# Editing a nanobody against a polymerase beta-like domain

The starting design was a nanobody of 118 residues, set against a mostly helical patch on a DNA polymerase beta-like N-terminal domain-containing protein from the Microgenomates group. All structures and outcomes here came from computer prediction, with no experimental check.

Target sequence: MSNSEIARLLRNVAAAYTVKDEQKFHFQIIAYQRAADSIEHATSEVKDLWKEGKLDALAGIGPSIKSHLDELFKTGRVRHFDWVTRGLPASMFKLLEIPTFGPKKAYKLAIEFNLKNAQSVVGDLEKIAKSGRIATLEGFGEKSEQDIVRAIAEYKQGLAKITRMVLPYAYEIASKMVSYLKKSPGVRQVFPLGSLRRMVATVGDIDIAVASSDPKSVIEYFVNYPAATRVKR

Starting nanobody: QVQLQESGGGLVQAGGSLRLSCAASGYAVSGAINGWYRQAPGKEREFVAAILIGGGTDYADSVKGRFTISRDNAKNTVYLQMNSLKPEDTAVYYCAALLDLPSDKLYWGQGTQVTVSS

The two are predicted to dock like this:
């Protein structure tokens, strides 16, 4: 589990607390948000720190969250996180990936339109928004519906930009990254996928272990790659 | 055992100031999130201010710019400086801490009354 995946999990817990009661759980919300930020920007993989018995090296993260991380790595789940997220639709957490979508908006839209499928929820919500059905909800209007349509379009364009490459560059980058990542003890599956394997002119993504949803992990590995020419700040 | 003891509440005129103190025992304030909630009559308890492990602070919008949270690690005490007080600030103020509990539960003090007269 990469640092970016752990950070997303912690942000989902903060989102769940927000939906439950933002005032009551304010301390928990900020604790999980700050822990997610710290892990996302950590210079070491949290899994490696855990393997070495060095979770205490994580600065700015309280012992409660460190205990949850220990449970996560030992068992693959955190019972308390299951409790906090119980009864919330998995689709709302997918909607949180859209910039400007907060937990309450994501929850309300998922519940009001019975959006259960996390894989299709972005497309389903786009269809609903374009049909004008969101504007009729309490707390929404025509402007907020248009903002939602634009946010979804920009989200989809952002994903295409991150994953789309000119085929010769995508192949060359993928080959070099595959070779680099095969040397890393933390990498399990390193294969070119989909469009690149079929040699189409535009590659939809380069998923080295299908990491298309996490540009920060790719950037972190790319920063350490000897041929890297630019570092994201 | 963790204990939180508030002090410094009282009656003050609108526009006045008070400083609340929370003496903590059983843990180090530098190792926890500490802060304040308040509860007005007939209302639910609401967040006021927090100071994080790294020293960062967070405030409710209704008090931002008027209230300042701080801590003294040597005295193991958390403070809330309340300036430009309004009648709407009238409440019981509770010191709270988030420690290393698996359930993410808060520890609470007994509360101190703050009354702001117009």
């Amino acid at each position: 589990m990469s640092n970016s995946e752990i950070a997303r999990l912690l942000r989902n817990v903060a989102a769940a607390y927000t939906v439950k009661d933002e005032q009551k759980f304010h301390f928990q919300i900020i604790a999980y948000q700050r822990a997610a930020d710290s892990i996302e920007h950590a210079t070491s993989e949290v899994k490696d720190l855990w393997k070495e018995g060095k979770l205490d090296a994580l600065a700015g993260i309280g012992p409660s969250i460190k205990s949850h991380l220990d449970e996560l790595f030992k068992t693959g789940r955190v019972r308390h996180f299951d409790w906090v997220t119980r009864g919330l639709p998995a689709s709302m957490f997918k909607l949180l990936e859209i910039p400007t979508f907060g937990p309450k908006k994501a929850y309300k839209l998922a519940i009001e339109f019975n959006l259960k499928n996390a894989q299709s929820v972005v497309g389903d919500l786009e269809k609903i928004a374009k049909s004008g059905r969101i504007a009729t909800l309490e707390g929404f209007g025509e402007k907020s519906e248009q903002d939602i349509v634009r946010a979804i379009a920009e989200y989809k364009q952002g994903l295409a930009k991150i994953t789309r490459m000119v085929l010769p560059y995508a192949y060359e980058i993928a080959s070099k990254m595959v070779s680099y990542l095969k040397k890393s003890p933390g990498v399990r599956q390193v294969f070119p996928l989909g469009s690149l394997r079929r040699m189409v002119a535009t590659v939809g993504d380069i998923d080295i272990a299908v990491a298309s949803s996490d540009p920060k992990s790719v950037i972190e590995y790319f920063v350490n790659y000897p041929a890297a020419t630019r570092v994201k700040r | 055992q963790v204990q939180l003891q508030e002090s410094g509440g009282g009656l003050v005129q609108a526009g006045g100031s008070l400083r609340l103190s929370c003496a903590a025992s059983g843990y180090a304030v530098s190792g926890a999130i500490n802060g304040w909630y308040r509860q007005a009559p007939g209302k639910e308890r609401e967040f006021v201010a927090a100071i994080l492990i790294g020293g960062g602070t967070d405030y409710a919008d209704s008090v931002k710019g008027r209230f300042t949270i701080s801590r003294d690690n040597a005295k193991n005490t958390v403070y809330l400086q309340m300036n430009s007080l309004k009648p709407e600030d009238t409440a019981v103020y509770y010191c709270a801490a988030l420690l290393d509990l698996p359930s993410d539960k808060l520890y609470w003090g007994q509360g101190t009354q703050v009354t702001v007269s117009s």

Numbering runs sequentially along each chain rather than following an antibody scheme. The target's Phe27 lay among the binder's Ile33, Tyr37, Phe47, Ala50, Ala96, Leu98 and Leu106. In CDR2, Leu52 rested against the target's Ile30 and Arg34, while CDR3 made hydrogen bonds to target residues including Ser64, His68 and His80. Each round edited the parent, meaning the best design up to that point.

Round 1. Ile33 to Trp was paired with Ala50 to Met. Both old residues touched the target's Phe27, and Ile33 also met its Ala31. The variant was predicted to be a far weaker binder than the parent. Trp33 kept the same partners and Met50 added the target's Ile30, but the binder's Leu101 lost its backbone hydrogen bond to the target's Ser64. Two larger side chains probably crowded the space around Phe27.

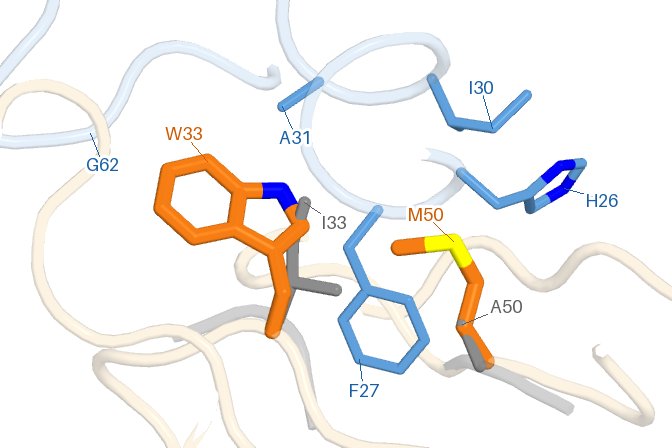
Ile33 to Trp and Ala50 to Met near the target's Phe27, Ile30 and Ala31, with old side chains gray, new ones orange and target residues blue. Each close-up shows one of several predicted models, with close polar atoms joined by dashes; the text goes by what most predictions agree on, which may be fewer bonds.

Round 2. Gly31 to Pro changed a CDR1 residue that only grazed the target's Pro63. In the model, this left binding about the same, and the parent stayed. The proline made equally little contact. Gains elsewhere, including Ile53 against the target's Gly62, may have offset hydrogen bonds lost by the binder's Tyr37 and Asp104.

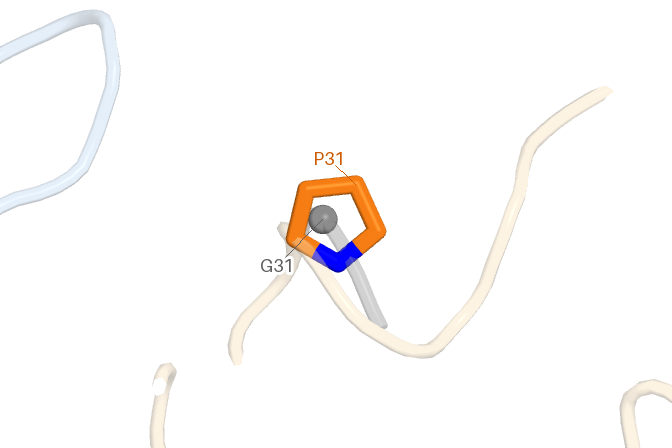
Gly31 to Pro, with the old binder laid onto the new pose and no target residue near enough to draw.

Round 3. Gly56 to Ile added a side chain at a CDR2 position with no steady target contact. Predicted affinity stood above the parent's, and the edit was carried forward. Ile56 lay against the target's Arg34, and the pose shifted. That arginine gained a salt bridge with the binder's Asp58 and a hydrogen bond to the backbone of Thr57, while Asp100 bonded to the target's Ser64. A few contacts were lost, but the likely benefit was fuller use of arginine, whose long stem suits a hydrophobic neighbor and whose tip suits an acid.

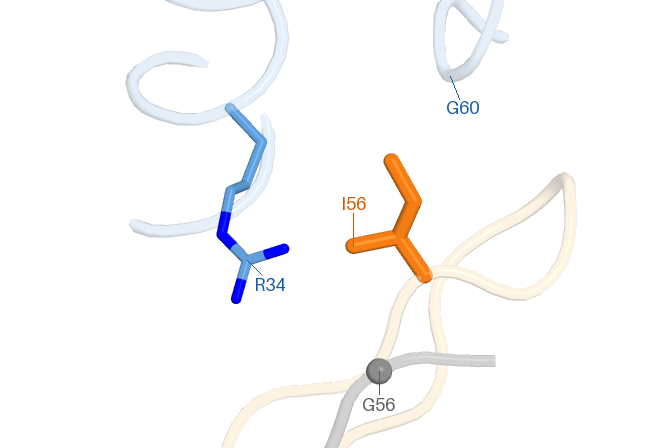
Gly56 to Ile beside the target's Arg34 and Gly60.

Round 4. Val29 to Ile, Ser103 to Thr and Asp104 to Pro came together. Val29 had no steady contact. In the shifted pose, Ser103's backbone bonded to the target's Gln28, and Asp104 touched its Phe25 and formed a salt bridge with its Lys24. The predicted verdict for binding was a large impairment. Ile29 found no partner, Thr103 only brushed Gln28, and Pro104 kept Phe25 without the salt bridge. A branched threonine next to a rigid proline may have strained the loop, though no single edit could be blamed.

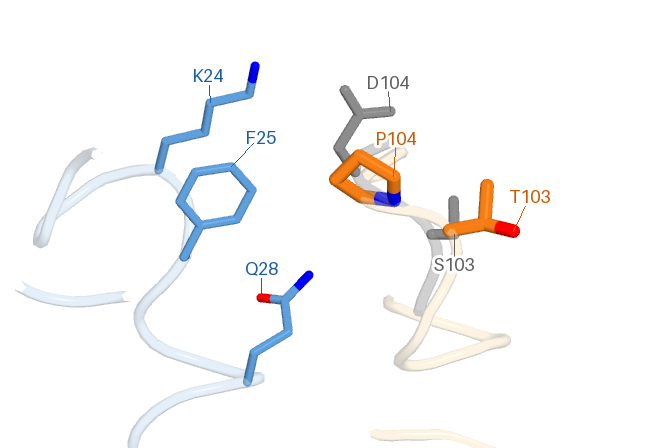
Asp104 to Pro and Ser103 to Thr near the target's Lys24, Phe25 and Gln28.

Round 5. Ala96 to Trp and Asp104 to Trp replaced one residue touching the target's Phe27 and another touching its Lys24 and Phe25. This variant was expected to bind far more weakly than the parent. The model could not place it confidently, so its contacts were unknown. Plausibly, tryptophan did not fit where alanine had sat against Phe27.

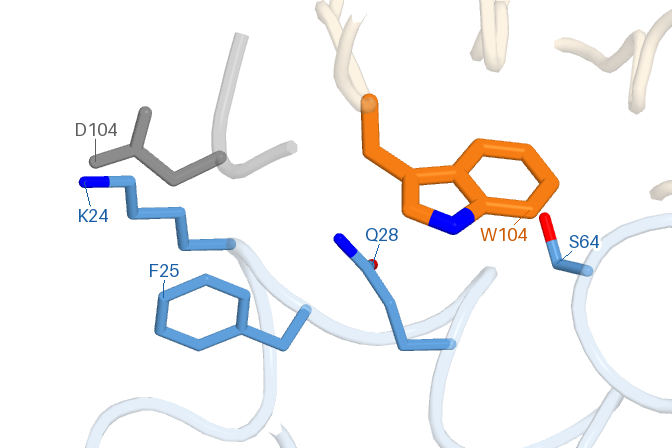
Asp104 to Trp, laid onto the earlier design's pose, with the target's Lys24, Phe25, Gln28 and Ser64.

Round 6. Leu98 to His, Asp104 to Glu and Leu106 to Met all fell in CDR3. Both leucines touched the target's Phe27, Leu98 also met its Gln28, and Asp104 paired with its Lys24. The edits did not appreciably alter computed binding and were not kept. All those contacts survived, and His98 added a hydrogen bond to Gln28. Similar size and preserved charge probably let the new residues do the old jobs.

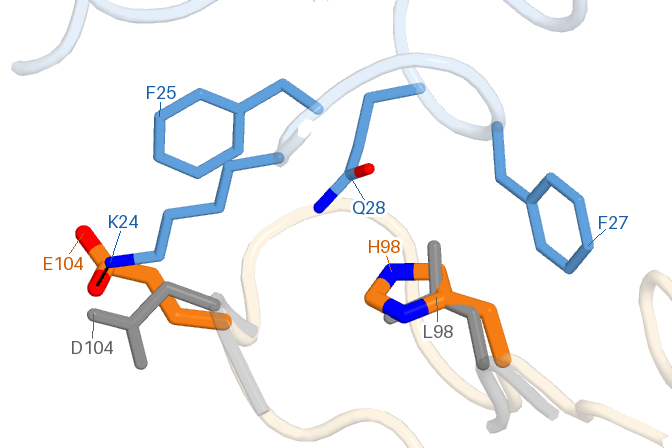
Asp104 to Glu and Leu98 to His with the target's Lys24, Phe25, Phe27 and Gln28.

Round 7. Asp58 to Glu was combined with Pro102 to Glu. Asp58 touched the target's Ile30 and formed the salt bridge with its Arg34, while Pro102 rested on its His80. Modelled affinity rose above the parent's, making this the new parent. Glu58 kept both contacts and also lay along Arg34. Glu102 retained His80 and gained a hydrogen bond to the target's His68. Glutamate's reach may have helped at either site or both.

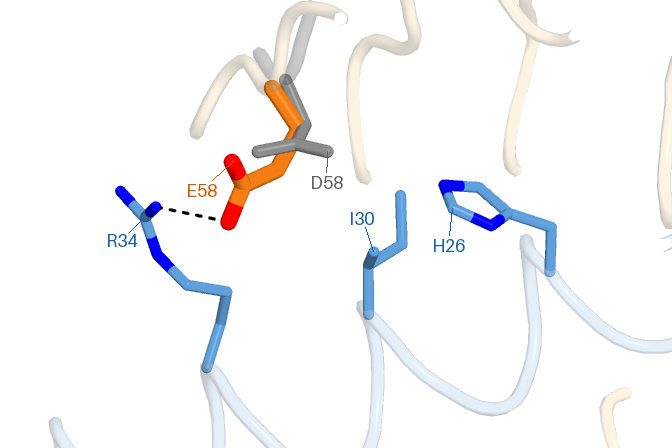
Asp58 to Glu beside the target's His26, Ile30 and Arg34.

Round 8. The edits were Ile53 to Phe, Ala96 to Met and Leu101 to Pro. Ile53 touched the target's Gly62 and Pro63, and Ala96 its Phe27. Leu101 nestled among the target's Gln28, Ala31, Tyr32, Ser64 and Ile65, with backbone hydrogen bonds to Tyr17 and Ser64. The forecast for binding was severe impairment, and no reliable pose emerged. Proline cannot donate a backbone hydrogen bond, which made position 101 a suspect, as was the renewed bulk at 96.

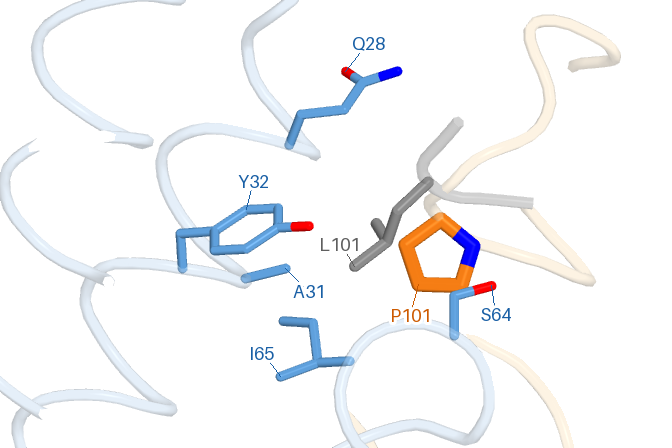
Leu101 to Pro with the target's Gln28, Ala31, Tyr32, Ser64 and Ile65.

Round 9. Ile33 to Val, Ile53 to Trp and Asp104 to Pro were tried together. On the target, Ile33 touched Phe27, Ile53 touched Gly62 and Pro63, and Asp104 met Lys24 and Phe25. The variant was predicted to be a stronger binder and became the parent. Val33 kept Phe27, while Trp53 spread across the target's Gly60, Ile61, Gly62 and Pro63 and made a backbone-to-backbone hydrogen bond with Gly60. Glycines leave backbone exposed for a broad ring to cover, a plausible though unisolated source of the gain. Pro104 made only faint contacts, so the Lys24 salt bridge appeared dispensable, and this proline alone seemed unlikely to explain round 4.

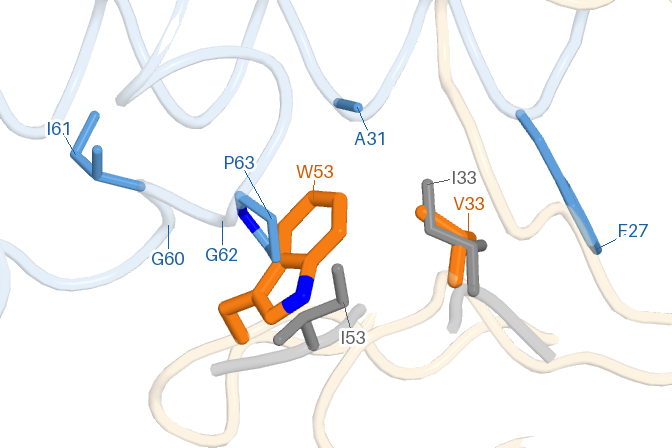
Ile53 to Trp and Ile33 to Val with the target's Phe27 and its Gly60 to Pro63 stretch.

Round 10. Leu98 to Asn and Leu101 to Asn replaced the leucine on the target's Phe27 and Gln28 and the one lodged by its Ala31, Tyr32 and Ile65. Predicted binding was sharply reduced. Asn98 kept Phe27 and hydrogen-bonded to Gln28, but Asn101 only skimmed its surroundings and lost the backbone bonds. Trp53 also lost its bond to the target's Gly60. Since polar histidine had been tolerated at 98, losing the hydrophobic plug at 101 seemed the likelier cause.

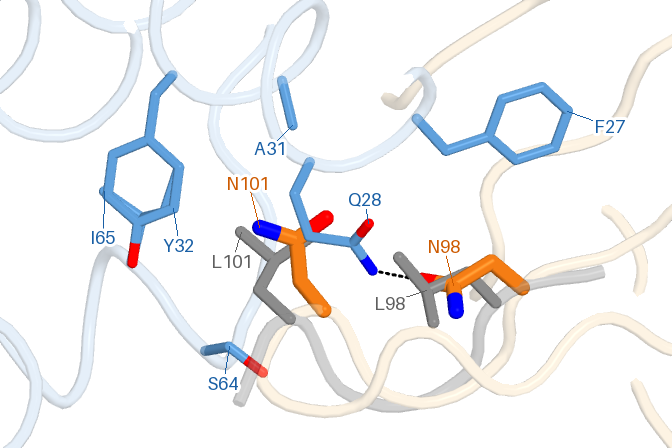
Leu101 to Asn and Leu98 to Asn with the target's Phe27, Gln28, Ala31, Tyr32, Ser64 and Ile65.

Round 11. This round made Gly31 to Ala, Leu52 to Ala and Ser103 to Gln. Gly31 grazed the target's Pro63, Leu52 covered its Ile30, Ala31 and Arg34, and Ser103's backbone bonded to its Gln28. Expected affinity stood below the parent's. Gln103 preserved that bond, but neither alanine held a steady contact. Shortening Leu52 probably left a gap against the helix that new contacts from the binder's Phe47 and Trp53 did not make up for.

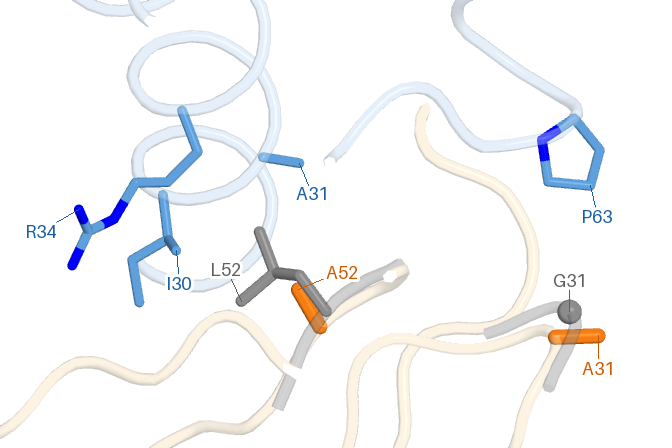
Leu52 to Ala and Gly31 to Ala near the target's Ile30, Ala31, Arg34 and Pro63.

Round 12. Gly35 to Ala and Gly54 to Asp altered glycines lying lightly against the target's Phe27 and Gly60, respectively. The computed verdict was a large loss of binding. Ala35 pressed on Phe27 and Asp54 bonded to Gly60's backbone. However, Trp53 lost its own bond to Gly60, Leu52 lost the target's Ile30, and Ile56 lost its Ala59. The added side chains may have nudged CDR2 out of its close fit.

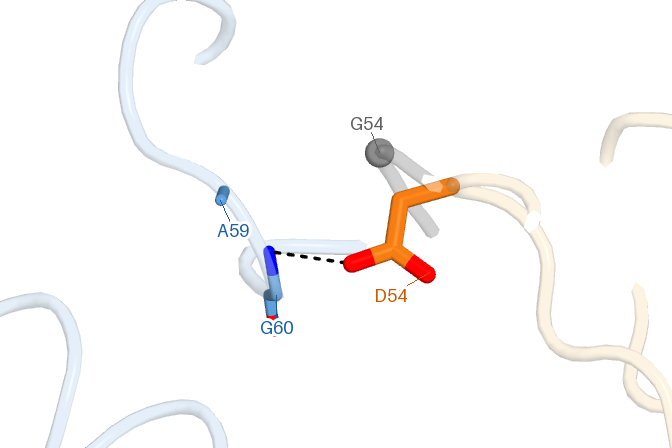
Gly54 to Asp beside the target's Ala59 and Gly60.

Round 13. Ala97 to Leu accompanied Glu102 to Ile. Ala97 scarcely reached the target's Phe27, while Glu102 bonded to its His68 and touched its His80. The variant was modelled as a weaker binder than the parent. Leu97 gained nothing, and Ile102 touched both histidines without a hydrogen bond. The binder's Asp100 and Ser103 lost their hydrogen bonds too, suggesting that a polar partner for His68 had helped seat CDR3.

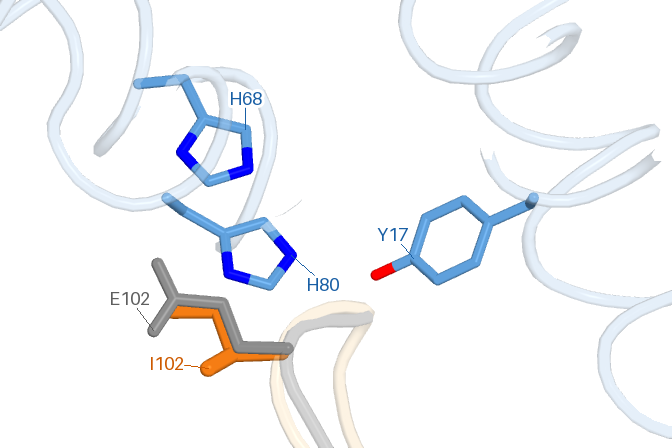
Glu102 to Ile with the target's Tyr17, His68 and His80.

Round 14. The edits were Val33 to Gly, Gly35 to Thr and Gly54 to Asn. Val33 rested on the target's Phe27, Gly35 brushed it, and Gly54 brushed its Gly60. Together they greatly reduced predicted binding, and the model found no trustworthy placement. As in round 12, both glycines had gained side chains, so at least one probably needed to stay small or flexible. Removing valine's contact may have added to the cost.

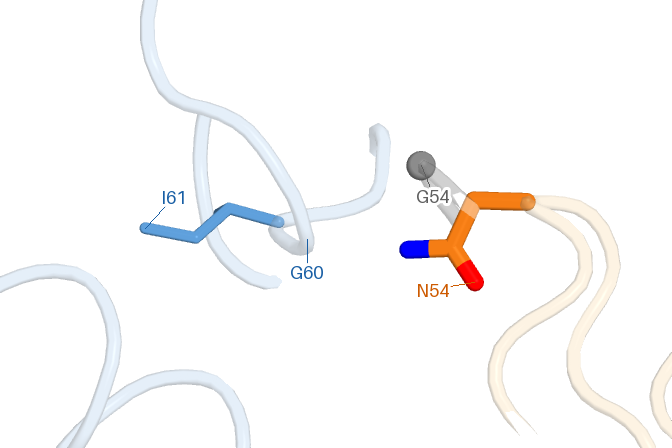
Gly54 to Asn near the target's Gly60 and Ile61.

The best design overall came from round 9 and carried Ile33 to Val, Ile53 to Trp, Gly56 to Ile, Asp58 to Glu, Pro102 to Glu and Asp104 to Pro. It was predicted to bind far better than the start, with a confidently modelled interface.

Final nanobody: QVQLQESGGGLVQAGGSLRLSCAASGYAVSGAVNGWYRQAPGKEREFVAAILWGGITEYADSVKGRFTISRDNAKNTVYLQMNSLKPEDTAVYYCAALLDLESPKLYWGQGTQVTVSS

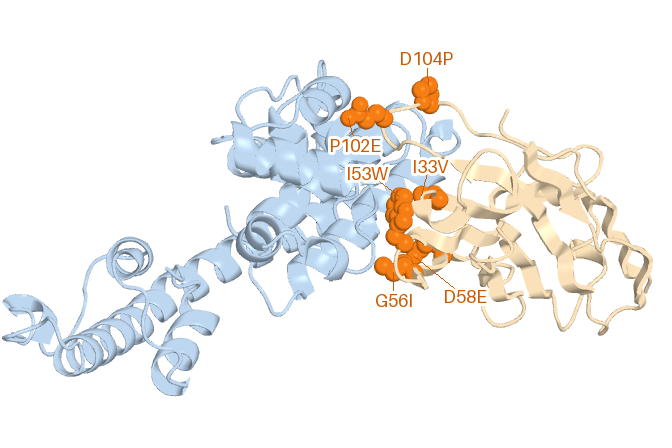
The final complex, with the target pale blue, the binder pale orange and side chains that differ from the start as orange spheres.

For this target, the predictions favor a snug cradle around its Phe27: a modest hydrophobic side chain at binder position 33, small residues at 35, 50 and 96, aromatics at 37 and 47, and leucine-sized residues at 98 and 106. In CDR2, they favor Leu52 against the target's helix, Trp53 over its Gly60 to Pro63 stretch, glycine at 54, and hydrophobic Ile56 with an acid at 58 around its Arg34. In CDR3, they favor Leu101 in the pocket by the target's Tyr32 and Ile65, Glu102 reaching its His68, and intact hydrogen bonds from positions 100 and 103.

Most of these preferences rest on combined edits. With that caution, the predictions argue against adding bulk around the target's Phe27, shortening Leu52, replacing the glycines at 35 and 54, or putting a polar residue or proline at 101.